The target was an HPr domain-containing protein from Oscillospiraceae, and the sequence used may cover only one domain of it. The site comprised helical surface and neighbouring loop residues, and the binder was a nanobody (VHH) of 123 residues.

Target sequence: MIQKTFTLHSQYGFHLRPAQVMVETMTPFASDIHIQTGNDSEADAKSLLGLMSLGLADRQSVQVEISGSDEAEAMSAMEQLFQTNFGE

Starting nanobody: QVQLQESGGGLVQAGGSLRLSCTTSGRTSSLFIMSWFRQAPGEEREFVGAIILIIDFTYYADSVKGRFTISRDNAKNTFYLQMNSLKTEDTAVYYCAALKPGKKNREENYAYWGQGTQVTVSS

A model of the two together, with the target as the first chain:
Amino acid sequence: MIQKTFTLHSQYGFHLRPAQVMVETMTPFASDIHIQTGNDSEADAKSLLGLMSLGLADRQSVQVEISGSDEAEAMSAMEQLFQTNFGE
Amino acid sequence: QVQLQESGGGLVQAGGSLRLSCTTSGRTSSLFIMSWFRQAPGEEREFVGAIILIIDFTYYADSVKGRFTISRDNAKNTFYLQMNSLKTEDTAVYYCAALKPGKKNREENYAYWGQGTQVTVSS
């Protein structure tokens, strides 16, 4: 299990398109991938509905927890998602 | 529909390098994850590496990490597999393939496959 904190940099927050990109990027990995906010809200990074329900805003920090056989690769992909601002 | 075609296979000496190409055509805007697989005689097809197109992220099977690199040229609708420090164990037919959206990275979840290109590494 590995854990890392990211900050969202999106003018419009975490709307449908970034959520779709996250789901498509993460679904191929075997690991369990969870995103948490500071108020005990949590979502499966492979669940579009879960991600949309978090209501993430611009400049909000989130904690990502990844557990599984490919957790290192999955975390590296997650880092790339935030670095590229979900390909925006 | 998407069509995939591999090229660049051939005979190379151990320690050498070879670059494979996968040219895509058709409805390529629907492509999200592209992968390379290989199959040696008498063995099951195995995953080599993948690229997640929208973020340009690559990852590889442990057996090829550090020796193989996947890249793309968007202008040519082409993906490459640069193979360095080749070993005789790398001898196989190499395939490019496109993953179905929303599926785990398993062979049965790939919707489009190329015909394959033979790579032979001699000692």
């Amino acid at each position: 299990m590995i854990q890392k904190t990211f900050t969202l940099h999106s003018q419009y927050g975490f709307h449908l398109r970034p959520a779709q990109v996250m789901v498509e990027t993460m679904t191929p990995f075997a690991s369990d991938i969870h995103i948490q906010t500071g108020n005990d809200s949590e979502a499966d990074a492979k669940s579009l509905l879960g991600l949309m329900s978090l209501g993430l805003a611009d400049r909000q920090s989130v904690q990502v927890e990844i557990s599984g056989s490919d957790e290192a690769e999955a975390m590296s992909a997650m880092e790339q998602l935030f670095q590229t601002n979900f390909g925006e | 529909q998407v069509q995939l075609q591999e090229s660049g296979g051939g005979l190379v000496q151990a320690g050498g390098s070879l670059r494979l190409s996968c040219t895509t055509s058709g409805r390529t805007s629907s492509l999200f994850i592209m992968s390379w697989f290989r199959q040696a005689p008498g063995e099951e097809r195995e995953f080599v590496g993948a690229i997640i197109l929208i973020i340009d992220f690559t990852y590889y099977a442990d057996s090829v990490k550090g020796r193989f690199t996947i890249s793309r040229d968007n202008a040519k609708n082409t993906f490459y597999l640069q193979m360095n420090s080749l070993k005789t164990e790398d001898t196989a037919v190499y395939y490019c393939a496109a993953l179905k959206p929303g599926k785990k990275n398993r062979e049965e979840n790939y919707a489009y496959w190329g015909q394959g290109t033979q790579v032979t590494v001699s000692s």

Numbering runs sequentially along each chain, without an antibody scheme. At the start, the binder's CDR1 and CDR3 loops gathered around target Pro28, while CDR2 covered target Phe29 and helical residues from Val21 to Thr25 and Ser76 to Leu81. All structures and binding effects were computed, not measured, and may be mistaken. Each design was made from the best one so far, called the parent sequence.

## Design 1: Ile55Tyr

Binder Ile55, in CDR2, lay against target Gln80 and Leu81, with a backbone hydrogen bond to Gln80. Under Ile55Tyr, predicted affinity moved sharply downward. The model could not place the nanobody reliably, perhaps because an aromatic ring was too bulky against this helix.

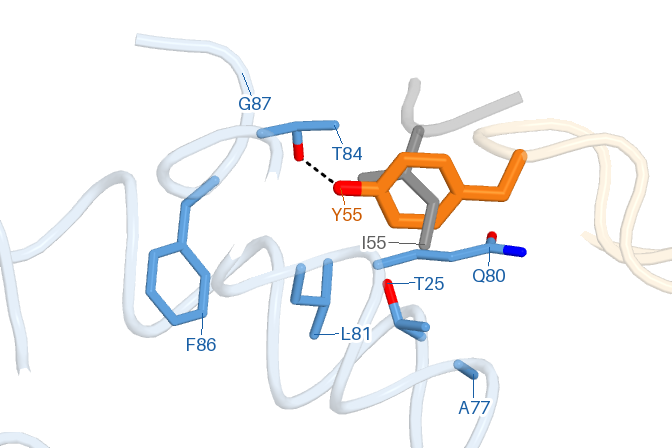
Ile55Tyr, with the old side chain in gray, the new in orange, and target residues including Gln80 and Leu81 in blue. The close-ups each come from a single predicted structure, whose polar contacts are dashed; a bond that most other predictions lack is treated as absent in the text.

## Design 2: Asn105Val

Binder Asn105, in CDR3, rested on target Pro28, and their backbones shared a hydrogen bond. The model said Asn105Val weakened the interface. No dependable pose emerged. Valine branches close to the main chain and may have hindered that backbone pairing.

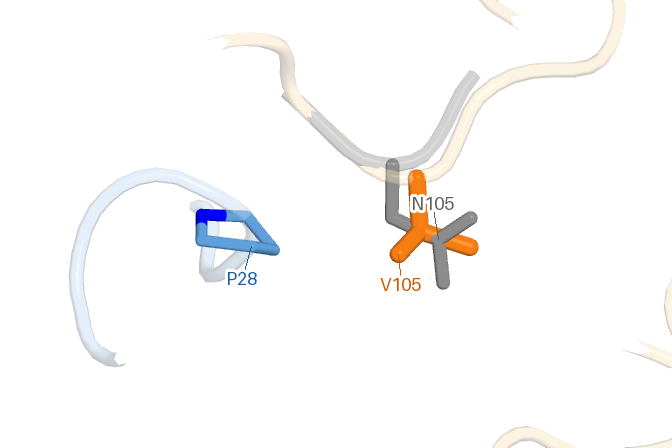
Asn105Val beside target Pro28.

## Design 3: Phe57Leu and Lys103Trp

Binder Phe57, in CDR2, covered target Ser76, Ala77 and Gln80, while Lys103, in CDR3, grazed target Thr27 and Pro28. With Phe57Leu and Lys103Trp, predicted binding weakened greatly. The binding geometry became uncertain. Losing a flat ring against the helix was a plausible cause, but neither change was tested alone.

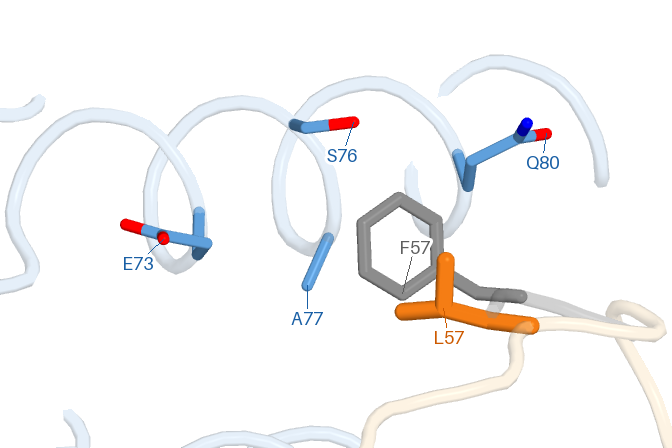
Phe57Leu with target Glu73, Ser76, Ala77 and Gln80.

## Design 4: Ile33Leu

Binder Ile33, in CDR1, sat against target Pro28. Under Ile33Leu, computed affinity moved upward, and the change entered the parent sequence. Leucine touched the same proline, so the contacts did not explain the gain. Moving the branch farther from the backbone may have given a better fit to the nonpolar ring.

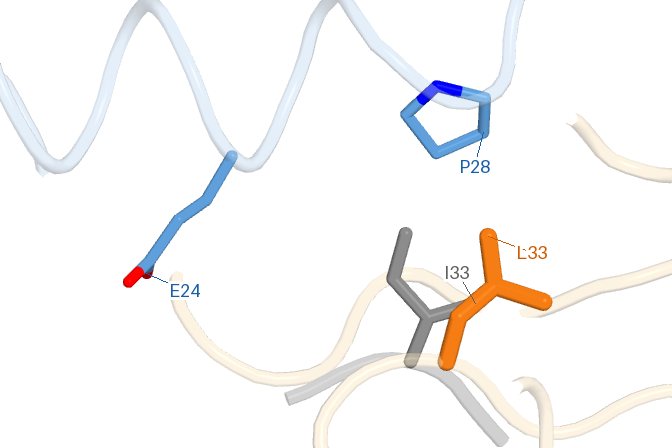
Ile33Leu near target Glu24 and Pro28.

## Design 5: Tyr59Leu

Binder Tyr59, in CDR2, leaned on target Phe29 and Glu73. According to the model, Tyr59Leu weakened the interface. Leucine kept no consistent contact with the target, probably because it lacked the reach of the aromatic side chain.

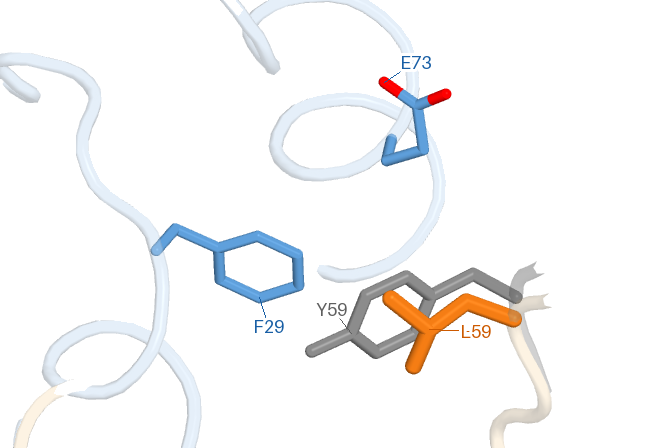
Tyr59Leu with target Phe29 and Glu73.

## Design 6: Lys104Gly and Asn109Tyr

In the binder's CDR3, Lys104 brushed the target from Thr27 to Ala30, and Asn109 had no regular target partner. With Lys104Gly and Asn109Tyr, expected binding fell steeply. The model settled on no reliable arrangement. Glycine may have loosened the loop, or tyrosine may have altered its shape.

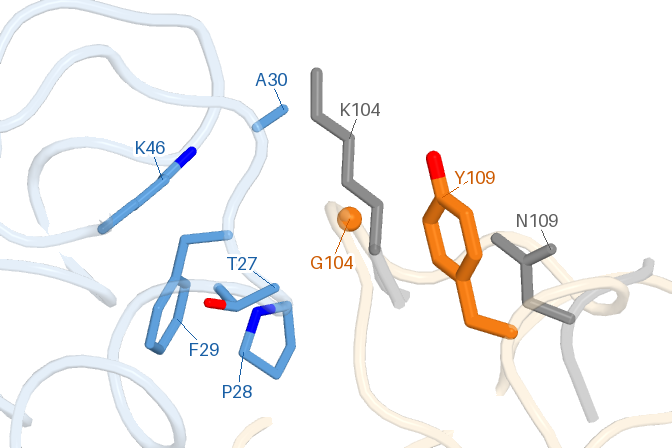
Lys104Gly and Asn109Tyr with target Thr27 to Ala30 and Lys46.

## Design 7: Ile55Thr and Lys104Asn

Binder Ile55 contacted target Gln80 and Leu81, and binder Lys104 skimmed target Thr27 to Ala30. Under Ile55Thr and Lys104Asn, predicted affinity hardly moved, and neither change was kept.

Thr55 lightly touched target Val21, Thr25, Gln80 and Leu81, Asn104 retained the lysine's faint contacts, and binder Ile54 gained packing against target Glu24. Threonine, branched like isoleucine but smaller, apparently fitted the available space.

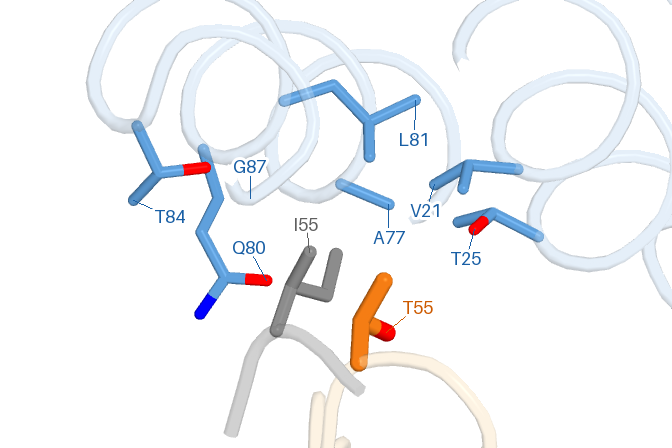
Ile55Thr among target residues including Val21, Thr25, Gln80 and Leu81.

## Design 8: Phe57Tyr

The ring of binder Phe57 lay across target Ser76, Ala77 and Gln80. The model said Phe57Tyr greatly weakened the interface. Yet tyrosine kept that packing and added a hydrogen bond to the backbone of target Glu73, so the contacts left the loss unexplained. Stripping water from the hydroxyl may have cost more than the bond returned.

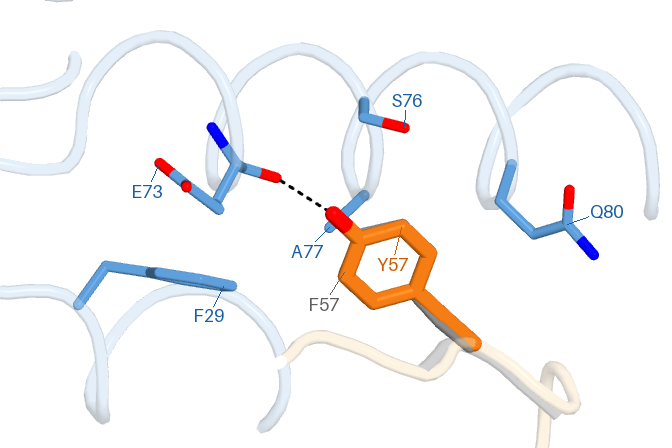
Phe57Tyr with target Phe29, Glu73, Ser76, Ala77 and Gln80.

## Design 9: Lys103Leu

Binder Lys103 made only glancing contact with target Thr27 and Pro28. With Lys103Leu, modelled binding held about steady, and the parent sequence stayed as it was. Leucine touched the same residues just as lightly, suggesting that a hydrophobic side chain had little to bury against here.

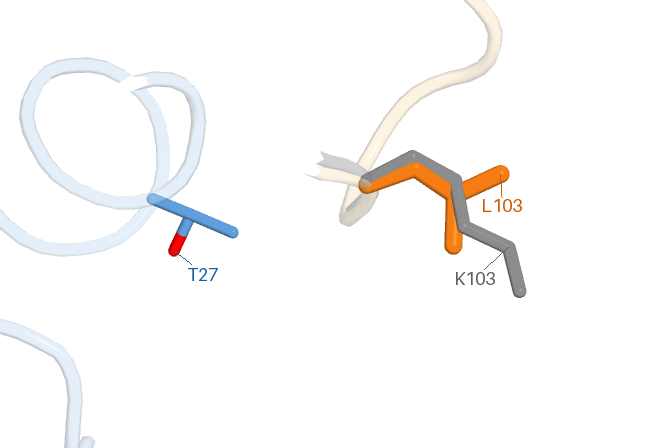
Lys103Leu beside target Thr27.

## Design 10: Phe57Asp

Binder Phe57 presented a nonpolar face to target Ser76, Ala77 and Gln80. Under Phe57Asp, computed affinity dropped a long way. No trustworthy pose was found. Aspartate removed the ring and probably brought a negative charge near target Glu73.

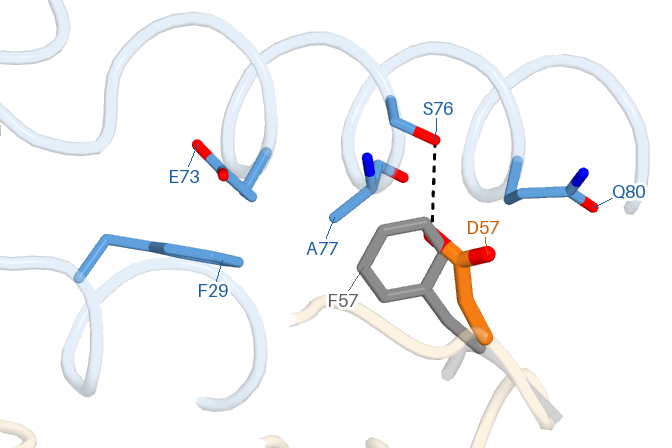
Phe57Asp with target Phe29, Glu73, Ser76, Ala77 and Gln80.

## Design 11: Leu33Tyr and Ile55Trp

Binder Leu33 met target Pro28, and binder Ile55 met target Gln80 and Leu81. In the model, Leu33Tyr with Ile55Trp severely weakened the interface. The nanobody's placement was left in doubt. Crowding at position 55 would agree with design 1, although the larger residue at 33 could also have contributed.

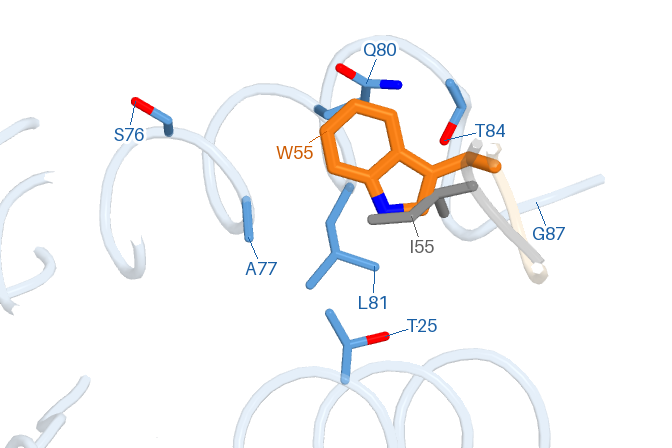
Ile55Trp laid onto the parent sequence's pose, with target residues including Gln80 and Leu81.

## Design 12: Ile55Phe and Phe57Trp

Binder Ile55 and Phe57 together covered target Ser76, Ala77, Gln80 and Leu81. With Ile55Phe and Phe57Trp, predicted binding became much weaker. The model gave no convincing complex. Enlarging both side chains may have kept CDR2 from seating on the helix.

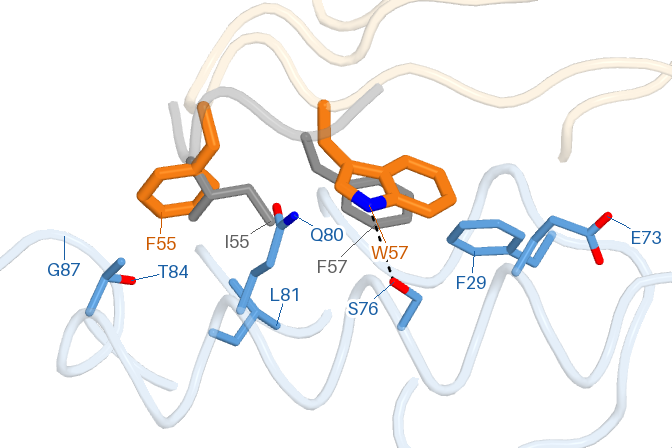
Ile55Phe and Phe57Trp with target residues including Ser76, Gln80 and Leu81.

## Design 13: Lys104Phe

Binder Lys104 lay loosely along target Thr27 to Ala30. Under Lys104Phe, expected affinity moved downward. The ring only grazed target Thr27, Pro28, Phe29 and Lys46. It seemingly found no pocket, at a position that may be better suited to a polar residue.

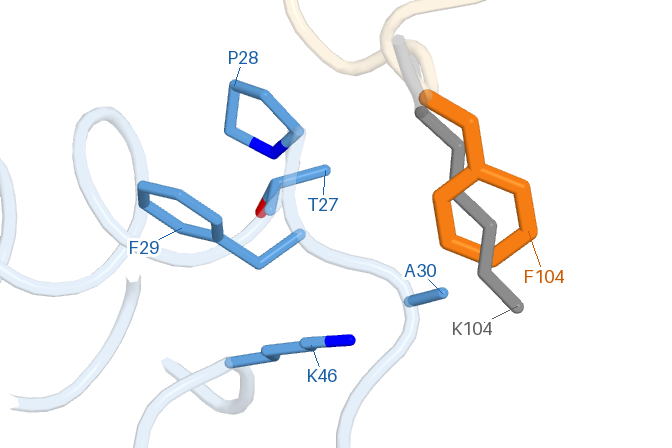
Lys104Phe near target Thr27 to Ala30 and Lys46.

## Design 14: Ile55Lys and Phe57Leu

Binder Ile55 pressed on target Gln80 and Leu81, and binder Phe57 on target Ser76, Ala77 and Gln80. The model said Ile55Lys with Phe57Leu made the interface far weaker. No pose was well supported. A charge beside nonpolar Leu81, the missing ring, or both could have been responsible.

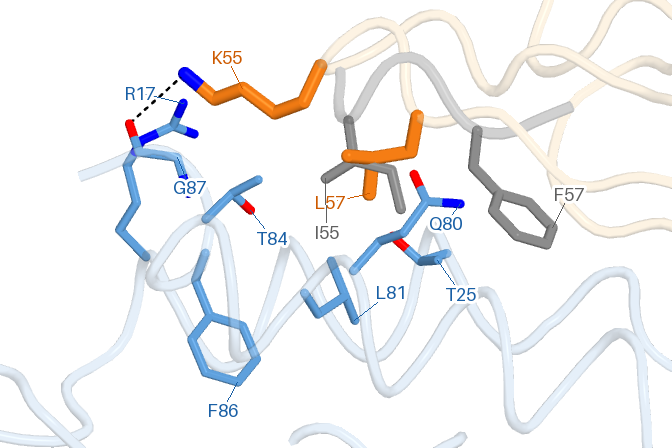
Ile55Lys and Phe57Leu with target residues including Thr25, Gln80 and Leu81.

## Design 15: Ile54Val and Tyr59Gly

In the binder's CDR2, Ile54 touched target Val21, and Tyr59 touched target Phe29 and Glu73. With Ile54Val and Tyr59Gly, computed binding weakened sharply.

Val54 merely brushed target Arg17, Val21, Thr25 and Gly87, and Gly59 made no lasting contact. Binder framework residue Asp62 no longer sat near the like-charged target Glu73, but the lost packing apparently outweighed any relief.

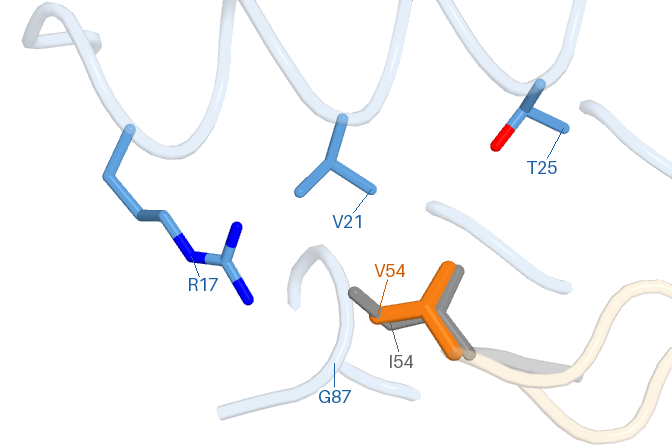
Ile54Val with target Arg17, Val21, Thr25 and Gly87.

## Design 16: Ile52Gln and Asn105Phe

Binder Ile52, in CDR2, rested against target Thr25 and Phe29, while binder Asn105 held target Pro28 through packing and a backbone hydrogen bond. Under Ile52Gln and Asn105Phe, predicted affinity moved far downward. The complex could not be modelled with confidence. Glutamine may have put a polar group into a hydrophobic contact, and phenylalanine may have crowded the proline.

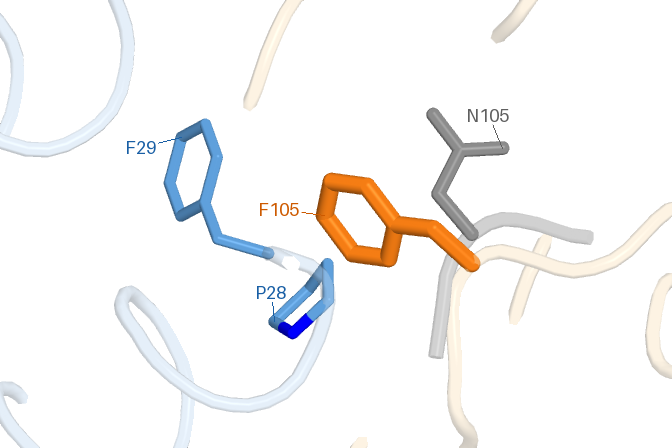
Asn105Phe laid onto the parent sequence's pose, beside target Pro28 and Phe29.

## Design 17: Lys103Glu and Asn105Ala

Binder Lys103 skimmed target Thr27 and Pro28, and binder Asn105 lay on Pro28, bonded backbone to backbone. The model said Lys103Glu with Asn105Ala strengthened the interface, and both joined the parent sequence.

Both new residues kept the old contacts. Elsewhere, binder Phe32, Ile54 and Ile55 gained packing against target Pro28, Glu24 and Thr25, respectively. A small alanine may have let the nanobody settle closer, though its effect could not be separated from the charge reversal at 103.

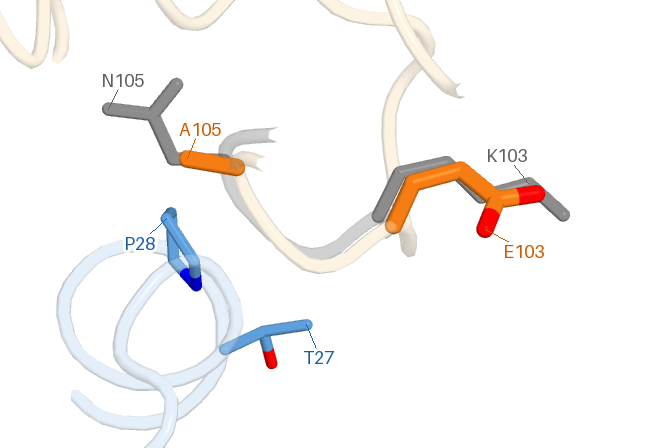
Lys103Glu and Asn105Ala with target Thr27 and Pro28.

## Design 18: Phe32Asn

Binder Phe32, in CDR1, lay against target Glu24 and Pro28. With Phe32Asn, predicted binding improved, and the change was kept. Asparagine traded that packing for a hydrogen bond to the backbone of Glu24. A small amide probably suited this partly polar surface better than a large hydrophobic ring.

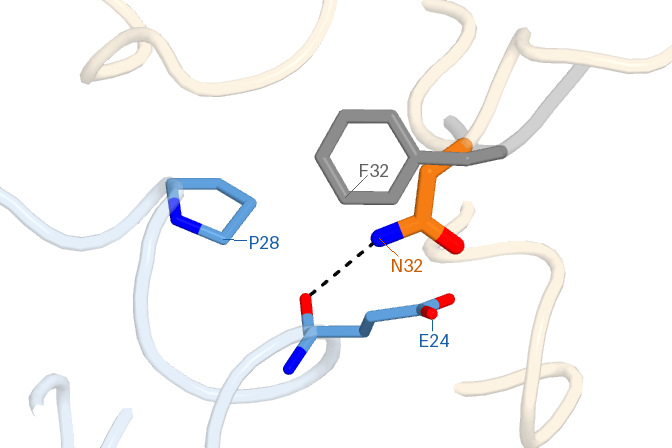
Phe32Asn with target Glu24 and Pro28.

## The resulting nanobody

Design 18 was the best overall, carrying Phe32Asn, Ile33Leu, Lys103Glu and Asn105Ala. It was predicted to bind far better than the starting nanobody, and its interface was modelled with confidence.

Final sequence: QVQLQESGGGLVQAGGSLRLSCTTSGRTSSLNLMSWFRQAPGEEREFVGAIILIIDFTYYADSVKGRFTISRDNAKNTFYLQMNSLKTEDTAVYYCAALKPGEKAREENYAYWGQGTQVTVSS

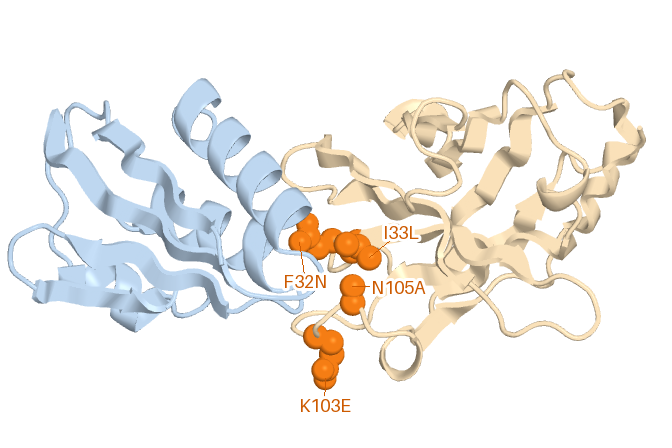
The whole final complex, with the target in pale blue, the binder in pale orange, and side chains that differ from the start as orange spheres.

## What this target wants from a binder

Around target Pro28, the predictions favored modestly sized binder side chains: leucine at 33, alongside the unvaried Leu99, and alanine at 105, whose backbone bonded to the proline's. Alanine was tested only together with Glu103, while designs with valine or phenylalanine at 105 fared worse. At 32, they favored a small polar residue able to bond to the backbone of target Glu24.

Across target Phe29 and the helices, they favored the original hydrophobic face of CDR2: isoleucine at 52, 54 and 55, phenylalanine at 57 against target Ser76 and Ala77, and tyrosine at 59 reaching target Phe29 and Glu73. The evidence for 52 and 54 came only from paired changes. At the rim, binder position 103 tolerated either charge or leucine, and 104 did best with lysine or asparagine.

The predictions argued against aromatic or lysine side chains at 55, shortening 59, a phenylalanine at 104, and every replacement tried for Phe57, even one that added a hydrogen bond.